The surface this nanobody covers on the YgjP-like metallopeptidase domain-containing protein from Pseudoalteromonas consists of two helical stretches, the loop between them, and a neighboring patch of strand and loop.

Target sequence: MEFNYQLKLSKRRKTVAIKVHPSGVSVYAPQNICKTWLNDWVKSKQKWVLKKQNSVNEAPSDTLWSSKKIMVFGHKYDLVYGASKSEIDHDNHLVYLTSDWREHQATAILEVKQLFTEGLSEYLHFTLPKYKSLMQSDYKLLKVRFYKRRWGSLSSNGTLAFNCALLGTPKWVINYVIVHELAHYHVMAHNTAFWSIVSHFDQNYIDAKKYLNGYGRILKDW

Starting nanobody: QVQLVETGGGLVQPGGSLRLSCTASGFTVGNSLMNWVRQAPGKGLEWLSLILPRGGPTSYADSVKGRFTISRDNAKNTLYLQMNSLQPDDTAVYFCARNVPLFERRSGSYYDHWGQGTQVTVSS

Predicted complex (target, then binder):
């Protein structure tokens, strides 16, 4: 076997799958799988796995914190260090940071999180009122911050929260998250009724979910 | 307090039509998100359709899209489901349901109000 993988067996699975992550390869299979068959099947996918693993490993490992570029509204902006003030220049596609990233990486990342929090909050204050009206939804408090494992939420006490990292995504992706979280005013469970509401107000939600899955991999190092 | 009463079920031949009614008391149908759901024998609940408040949009499950139409009459405080091109696998108990909006929910659990249901049987 020319690659290592973690085998994950489940009594509830009926199929086999291979998932290629930046951190490694996982193989999912039914608990009662014929081990000889599984080994042959994994070997038959070896060329695909190695190609996909190289593609994933060649994805920018120098994400936000190691590169000269950052995504803003779905476009690549240039990072400029050592500025007198941190700010986003949308006209020239520039992001100014006061920190020297090479010496103070953690501080530079915090500056970006603050800029993204401010930028996303501004976009949401402009945009949320029309979605609130169209969807006949409501909330009590808007909160924008970095979240490790979610893009947004609407809590039972009315706190509507968004991940500041969303500022890196196109506006149509941000708008999907708005629609998704406001739909929770009407239906909390992710059932068919919930998705019927989401699809009505954002007909391209499947593409937005795909985008966010890819974008989340880029942000693992924040 | 809140009651929903479904009527209009019955026996119909394949390809036939029925109109179900759901009369509400204790709240205003026009100000609520209203649903139709069904439960076929030996199966779980299947969501069919919803209508948002105040003439808002309607939505449908793929299984009924194009055949079923949800509507309401605010003067009668009544929700309707027009069912056309009925087939034997549409046989079920049909319920109307109100979704309770986020701020009207209590005790950390989310409650919908349901009617008693009306039986629809599609058989030759």
């Amino acid at each position: 076997m020319e690659f290592n993988y973690q085998l994950k067996l489940s009594k509830r699975r009926k199929t086999v799958a291979i998932k290629v992550h930046p951190s490694g390869v996982s193989v999912y299979a039914p608990q009662n799988i014929c081990k000889t068959w599984l080994n042959d099947w994994v070997k038959s996918k070896q060329k695909w796995v190695l190609k996909k693993q190289n593609s994933v490993n060649e994805a920018p490992s120098d994400t936000l914190w190691s590169s000269k570029k950052i995504m803003v509204f779905g476009h690549k902006y240039d990072l400029v260090y050592g500025a007198s003030k941190s700010e986003i220049d949308h006209d020239n596609h520039l992001v100014y940071l006061t920190s020297d990233w090479r010496e103070h990486q953690a501080t530079a990342i915090l500056e970006v999180k603050q800029l993204f929090t401010e930028g996303l909050s501004e976009y949401l204050h402009f945009t949320l009122p029309k979605y609130k009206s169209l969807m006949q939804s409501d909330y009590k408090l808007l909160k924008v911050r970095f979240y490790k494992r979610r893009w947004g939420s609407l809590s039972s006490n009315g706190t509507l929260a968004f991940n500041c990292a969303l500022l890196g995504t196109p506006k149509w992706v941000i708008n999907y998250v708005i629609v998704h979280e406001l739909a929770h005013y009407h239906v909390m469970a992710h059932n068919t009724a919930f998705w019927s509401i989401v699809s009505h107000f954002d007909q391209n939600y499947i593409d937005a979910k795909k985008y966010l899955n890819g974008y989340g991999r880029i942000l693992k190092d924040w | 307090q809140v009651q929903l009463v479904e009527t209009g079920g019955g026996l119909v031949q394949p390809g036939g039509s029925l109109r179900l009614s759901c009369t509400a008391s204790g709240f205003t149908v026009g100000n609520s998100l209203m649903n139709w759901v069904r439960q076929a024998p030996g199966k779980g609940l299947e969501w069919l359709s919803l209508i948002l408040p105040r003439g808002g949009p309607t939505s449908y499950a793929d299984s009924v899209k194009g055949r079923f139409t949800i509507s309401r009459d605010n003067a009668k405080n009544t929700l309707y489901l027009q069912m056309n091109s009925l087939q034997p696998d549409d046989t079920a108990v049909y319920f109307c349901a109100r979704n309770v909006p986020l701020f009207e929910r209590r005790s950390g659990s989310y409650y919908d109000h349901w009617g008693q249901g009306t039986q629809v049987t599609v058989s030759s």

Every structure and binding change here comes from computation, with nothing measured at the bench. Numbering runs sequentially along each chain, not by an antibody scheme, and all residues mentioned from 136 upward belong to the target.

At the start, the binder's framework residue Trp47 and much of CDR2 lie against the target helix from Thr192 to Phe201, while CDR3 gathers around the target's Tyr185. Each mutant is compared with its parent, the best design up to that point.

L33S changes a CDR1 leucine that rests against the target's His186. The mutation is computed to be strongly unfavorable. No reliable bound arrangement emerges, so there are no new contacts to read, but a small polar serine probably cannot replace leucine's cover over the histidine ring.

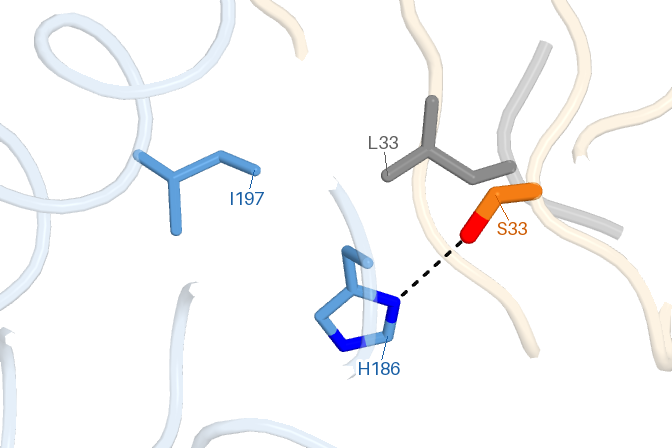
L33S beside target His186 and Ile197, with the old side chain in gray, the new one in orange and target residues in blue. In every panel, a dashed line is a polar contact in that particular model; some don't hold up in repeat predictions, and the text doesn't count them.

P53T replaces a CDR2 proline whose backbone hydrogen-bonds to the target's Gln136. The modelled interaction gets weaker. Threonine keeps that bond and adds one from its side chain, so the contacts don't explain the loss. Perhaps the proline ring holds the loop in a useful shape.

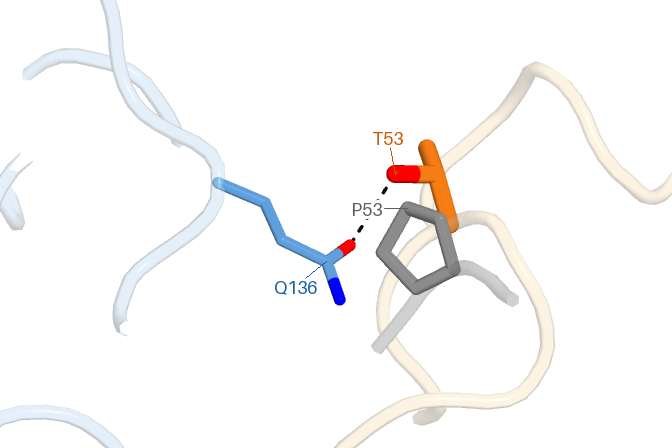
P53T next to target Gln136.

P53L and R105H come together, changing that proline and a CDR3 arginine that hydrogen-bonds to the target backbone at Tyr185 and His186. The pair is expected to hurt. Leu53 retains the backbone bond, but His105 finds no lasting partner, and contact with target Met188 passes from the binder's Tyr110 to Leu102. Histidine likely lacks arginine's reach, though either mutation could carry the blame.

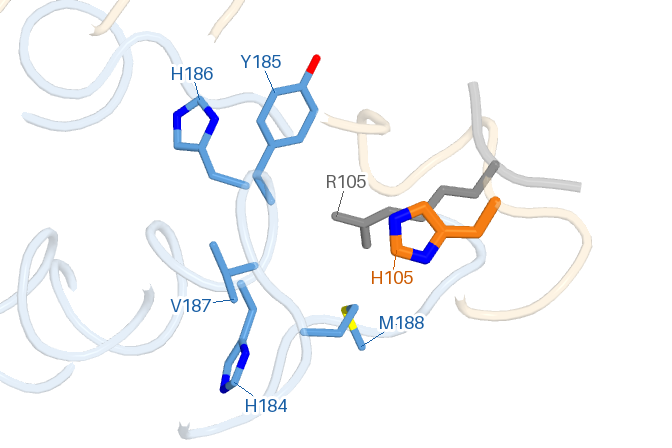
R105H with target His184 through Met188.

P53R puts a long, positive side chain in place of the proline bonded to target Gln136. It is predicted to impair binding. The backbone bond survives, the binder's Tyr60 gains a backbone hydrogen bond to Ser196, and Tyr110 leaves Met188. Lost loop rigidity is again a plausible cause.

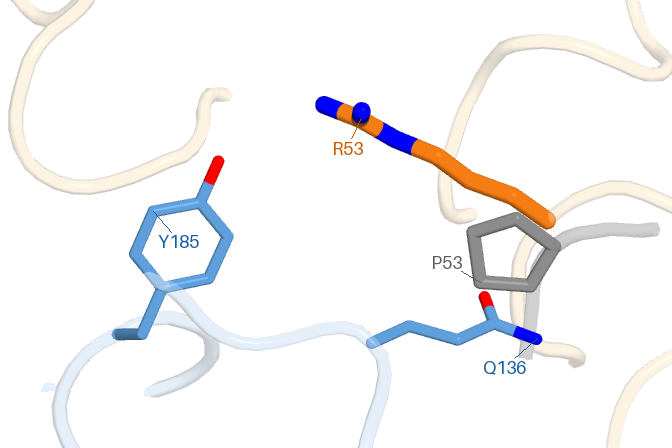
P53R near target Gln136 and Tyr185.

Y110D swaps the CDR3 tyrosine lying on the target's Met188 for aspartate. This is computed to be favorable, and the mutant becomes the parent. Asp110 touches Val187 and Met188 and hydrogen-bonds to the backbone of Met188 and Ala189, while the binder's Arg54 picks up a hydrogen bond to Gln136. A short carboxylate is a good acceptor for exposed backbone NH groups, which probably suits this target loop.

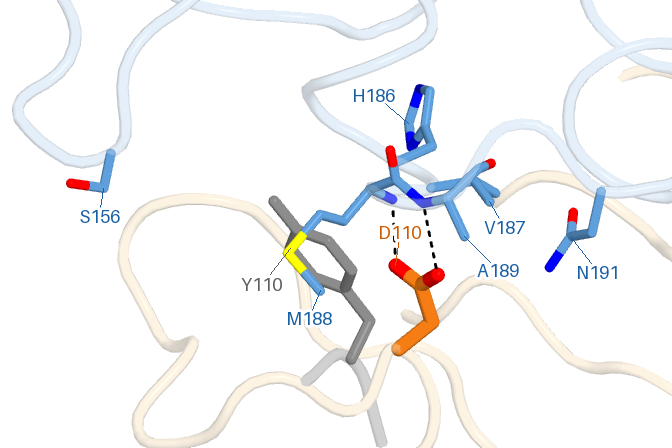
Y110D among target residues including Val187, Met188 and Ala189.

L50Y enlarges a CDR2 leucine seated on Ala193 and Ile197 of the target helix. The modelled interaction gets much weaker. Tyrosine keeps both contacts, reaches Ser196 and hydrogen-bonds to the Ile197 backbone. Elsewhere, the binder's Ser59 trades packing for a hydrogen bond at Ser196, and Asn99 loses its bond to the His186 backbone. The ring may be too bulky to fit without disturbing its neighbors.

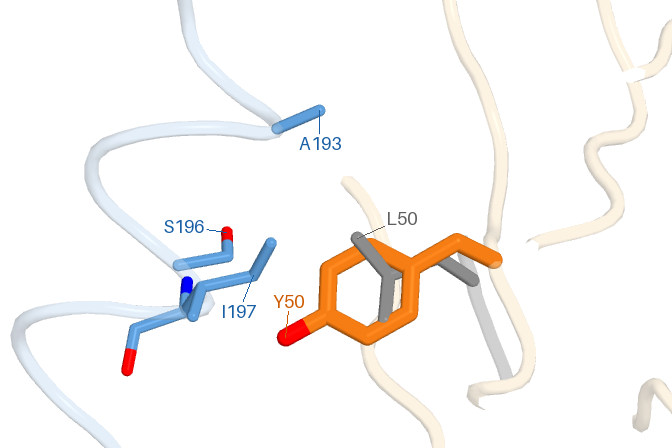
L50Y against target Ala193, Ser196 and Ile197.

P53E introduces an acid at the proline, which in this parent both touches target Gln136 and bonds to it through the backbone. The change is expected to hurt. Glutamate keeps only the backbone bond, and the binder's Arg54 loses its bond to Gln136, although Thr58 gains a backbone bond to His200. With polar, positive and negative replacements all falling short, proline's shape seems to be what matters.

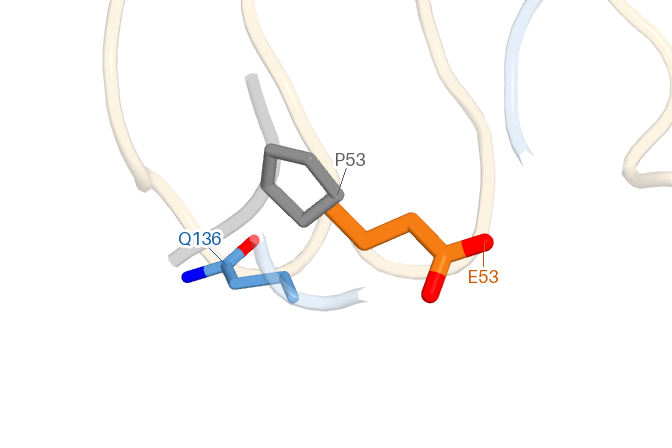
P53E beside target Gln136.

F103D alters a CDR3 phenylalanine nestled among the target's Asp138, Tyr139, Lys140, Gly158 and Tyr185. It is predicted to impair binding. Of these partners, aspartate holds on to Tyr185 alone, now with a hydrogen bond, and the binder's Asn99 lets go of the His186 backbone. A polar link apparently cannot make up for the ring's broad coverage.

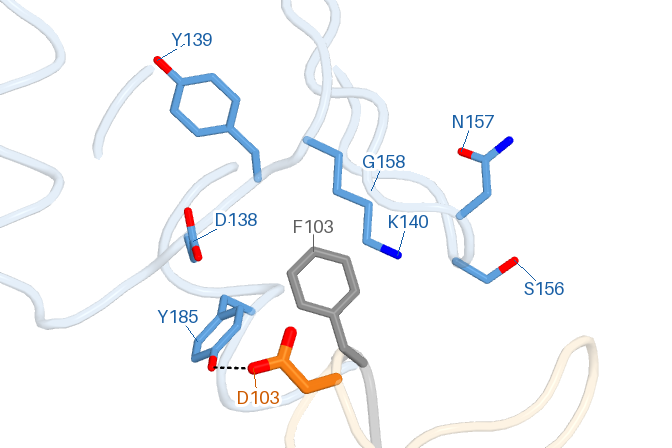
F103D with target residues including Asp138, Tyr139, Lys140 and Tyr185.

R54H and F103P change both the CDR2 arginine bonded to target Gln136 and that same widely packed phenylalanine. Together they are computed to be very unfavorable. His54 only grazes Gln136, and Pro103 contacts just Tyr185. Proline removes the aromatic surface and may also bend CDR3, but its effect cannot be separated from the histidine's.

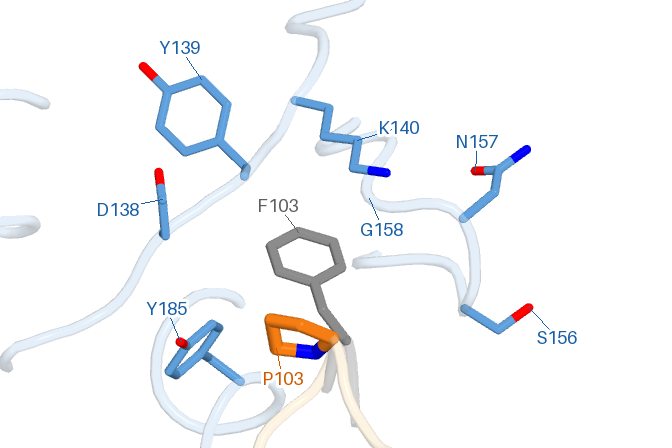
F103P facing target Asp138 to Lys140, Ser156 to Gly158, and Tyr185.

S59R lengthens a CDR2 serine that touches the target's Ser196 and hydrogen-bonds to its backbone. The modelled interaction gets stronger, so S59R joins Y110D in the parent. Arginine preserves those contacts, lies against His200 and hydrogen-bonds to Ser199. Its length probably lets it follow the helix to a turn that serine cannot reach.

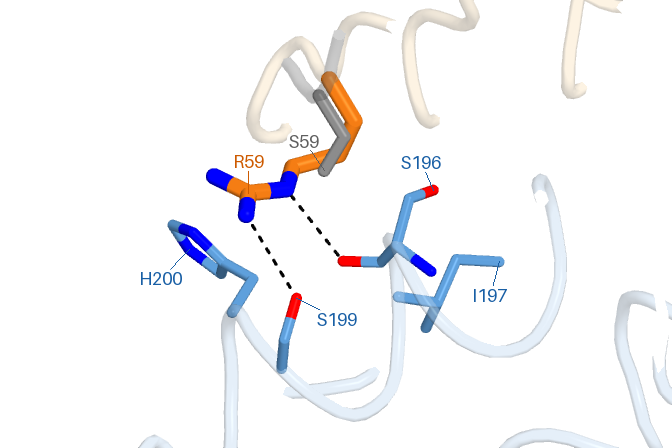
S59R along target Ser196, Ile197, Ser199 and His200.

L102S with F103D makes adjacent CDR3 residues polar. Leu102 sits against the target's Leu154, Ser156 and Tyr185 and shares a backbone-to-backbone hydrogen bond with Tyr185, while Phe103 covers the patch next door. The combination is expected to hurt badly, and the binder can no longer be placed with confidence. F103D alone costs less in an earlier parent, which suggests that the two side chains form a shared hydrophobic anchor.

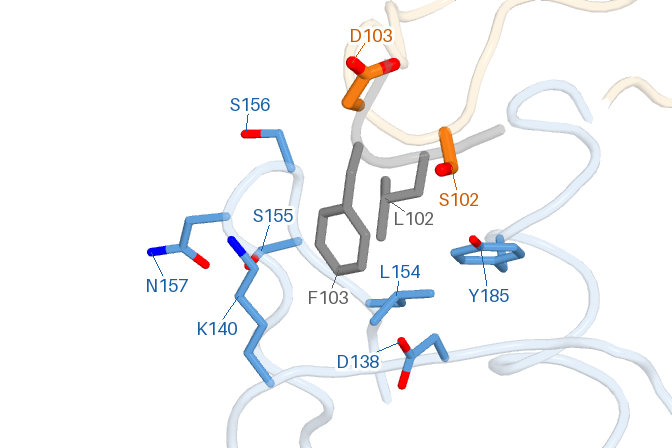
L102S and F103D with target residues including Lys140, Leu154, Ser156 and Tyr185.

P57V and V100P remove a CDR2 proline touching target His200 and Phe201 and replace a CDR3 valine that just brushes Tyr185 and His186. This mutant is predicted to improve binding, and both mutations are carried forward. Val57 contacts only His200, and Pro100 remains at the margin. The binder's Leu52 regains a contact with His186 seen in the starting design, while Arg54 loses its bond to Gln136. These contacts don't clearly explain the gain. Pro100 might stiffen CDR3, but neither mutation is tested alone.

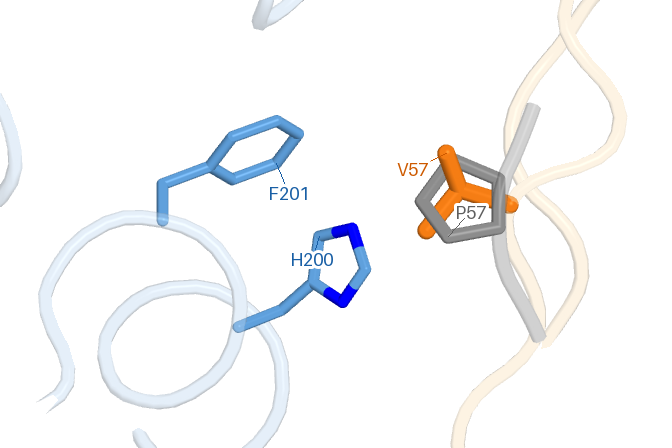
P57V beside target His200 and Phe201.

L102S, now by itself, shortens the leucine that meets target Leu154, Ser156 and Tyr185. It is computed to be unfavorable. Serine keeps the backbone bond and packing with Tyr185 but gives up Leu154 and Ser156, and the binder's Arg105 loses its bond to the Tyr185 backbone. Leucine's nonpolar bulk thus seems to add something beyond backbone pairing.

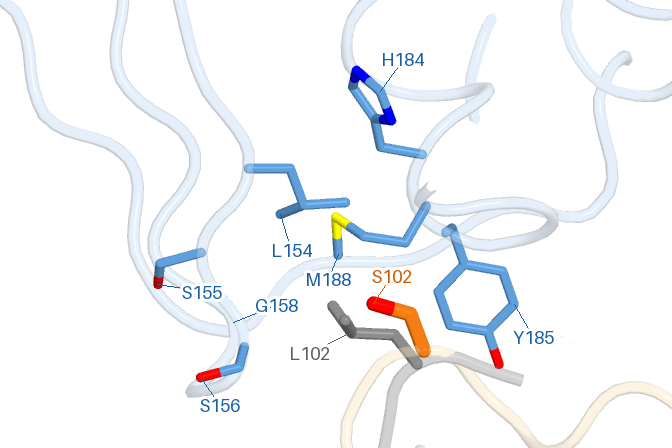
L102S among target residues including Leu154, Ser156 and Tyr185.

L102D places a charge at the same site between target Leu154, Ser156 and Tyr185. Here the modelled interaction gets far weaker. Aspartate makes no consistent contact, the binder's Pro101 leaves Tyr185, and Arg105 loses its bonds to the His184 and Tyr185 backbone. New contacts from Asn99, Phe103 and Arg106 do not compensate. Burying a carboxylate is costly, so the loop probably shifts, whereas neutral serine can stay put.

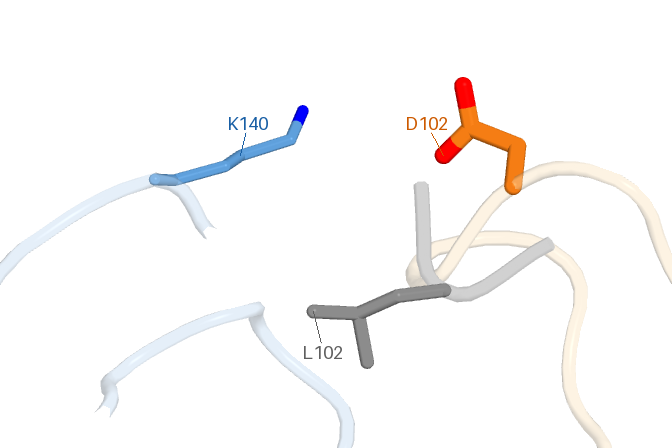
L102D near target Lys140, with the parent binder overlaid on the new pose.

L50G strips away the side chain resting on target Ala193 and Ile197. It is predicted to impair binding severely. Glycine has no stable contact with the target, and the binder's Arg105 loses its bond to the His184 backbone. The likely cause is a gap left over a nonpolar part of the helix.

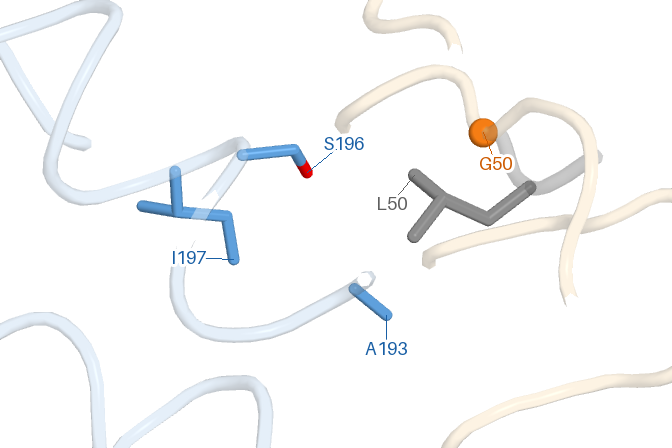
L50G opposite target Ala193, Ser196 and Ile197.

D110K reverses the charge of the aspartate that touches target Val187 and Met188 and bonds to the Met188 and Ala189 backbone. The reversal is expected to hurt. Lysine merely leans on Ala189, and the binder's Phe103 slips off Asp138. Lysine's charged amine cannot accept hydrogen bonds, which fits the idea that this loop prefers an acceptor.

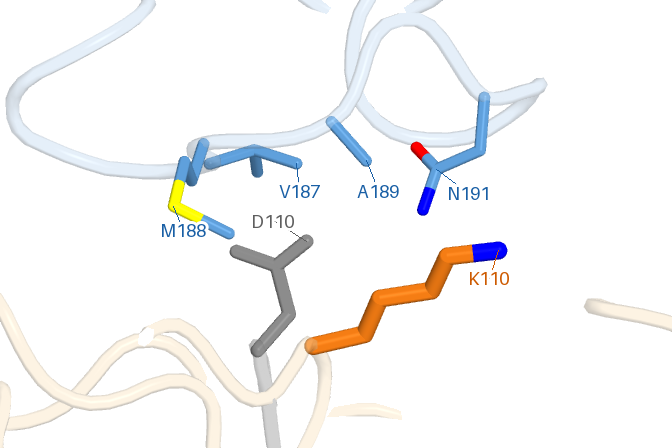
D110K with target Val187, Met188, Ala189 and Asn191.

L50Y is made again in the current parent, where the leucine still sits on target Ala193 and Ile197. It is computed to be strongly unfavorable here too. Tyrosine adds the same Ser196 contact and Ile197 backbone bond as before. The binder's Leu52 and Arg54 move onto Gln136, while Pro53 loses its bond there and Arg105 loses its bond to the His186 backbone. Taken with glycine, this suggests a space that fits a side chain of about leucine's size.

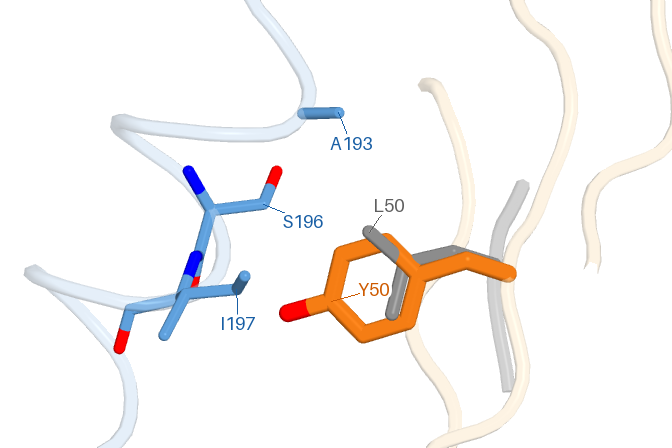
L50Y in the current parent, beside target Ala193, Ser196 and Ile197.

The best design overall carries P57V, S59R, V100P and Y110D. Its interface is modelled with confidence, and it is predicted to bind much better than the starting nanobody.

Final nanobody: QVQLVETGGGLVQPGGSLRLSCTASGFTVGNSLMNWVRQAPGKGLEWLSLILPRGGVTRYADSVKGRFTISRDNAKNTLYLQMNSLQPDDTAVYFCARNPPLFERRSGSDYDHWGQGTQVTVSS

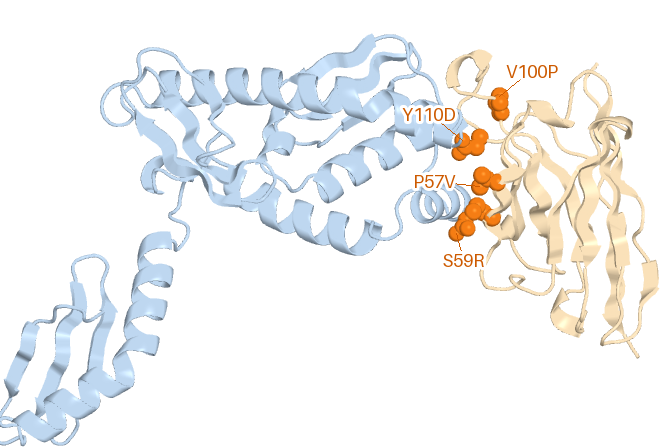
The whole final complex, with the target in pale blue, the binder in pale orange and side chains that differ from the start as orange spheres.

For this target, the predictions favor a hydrophobic CDR3 anchor around the target's Tyr185, with leucine at binder position 102 and phenylalanine at 103. They also favor medium-sized nonpolar residues at 33, over His186, and at 50, over Ala193 and Ile197. Trp47 and Leu52 add packing but are never varied. Proline is preferred at 53, and Val57 and Pro100 are supported only as a pair.

Around that core, the favored designs use polar side chains that match the target's backbone and helix surface: aspartate at 110 for the Met188 and Ala189 backbone, arginine at 59 to reach Ser199 and His200, and probably arginine at 105 for the backbone from His184 to His186. The predictions argue against small polar or acidic residues in the anchor, serine at 33, tyrosine or glycine at 50, and lysine at 110. An extra hydrogen bond is not enough to recommend a mutation, since Thr53, Tyr50 and Asp103 each make one and still weaken the modelled interaction.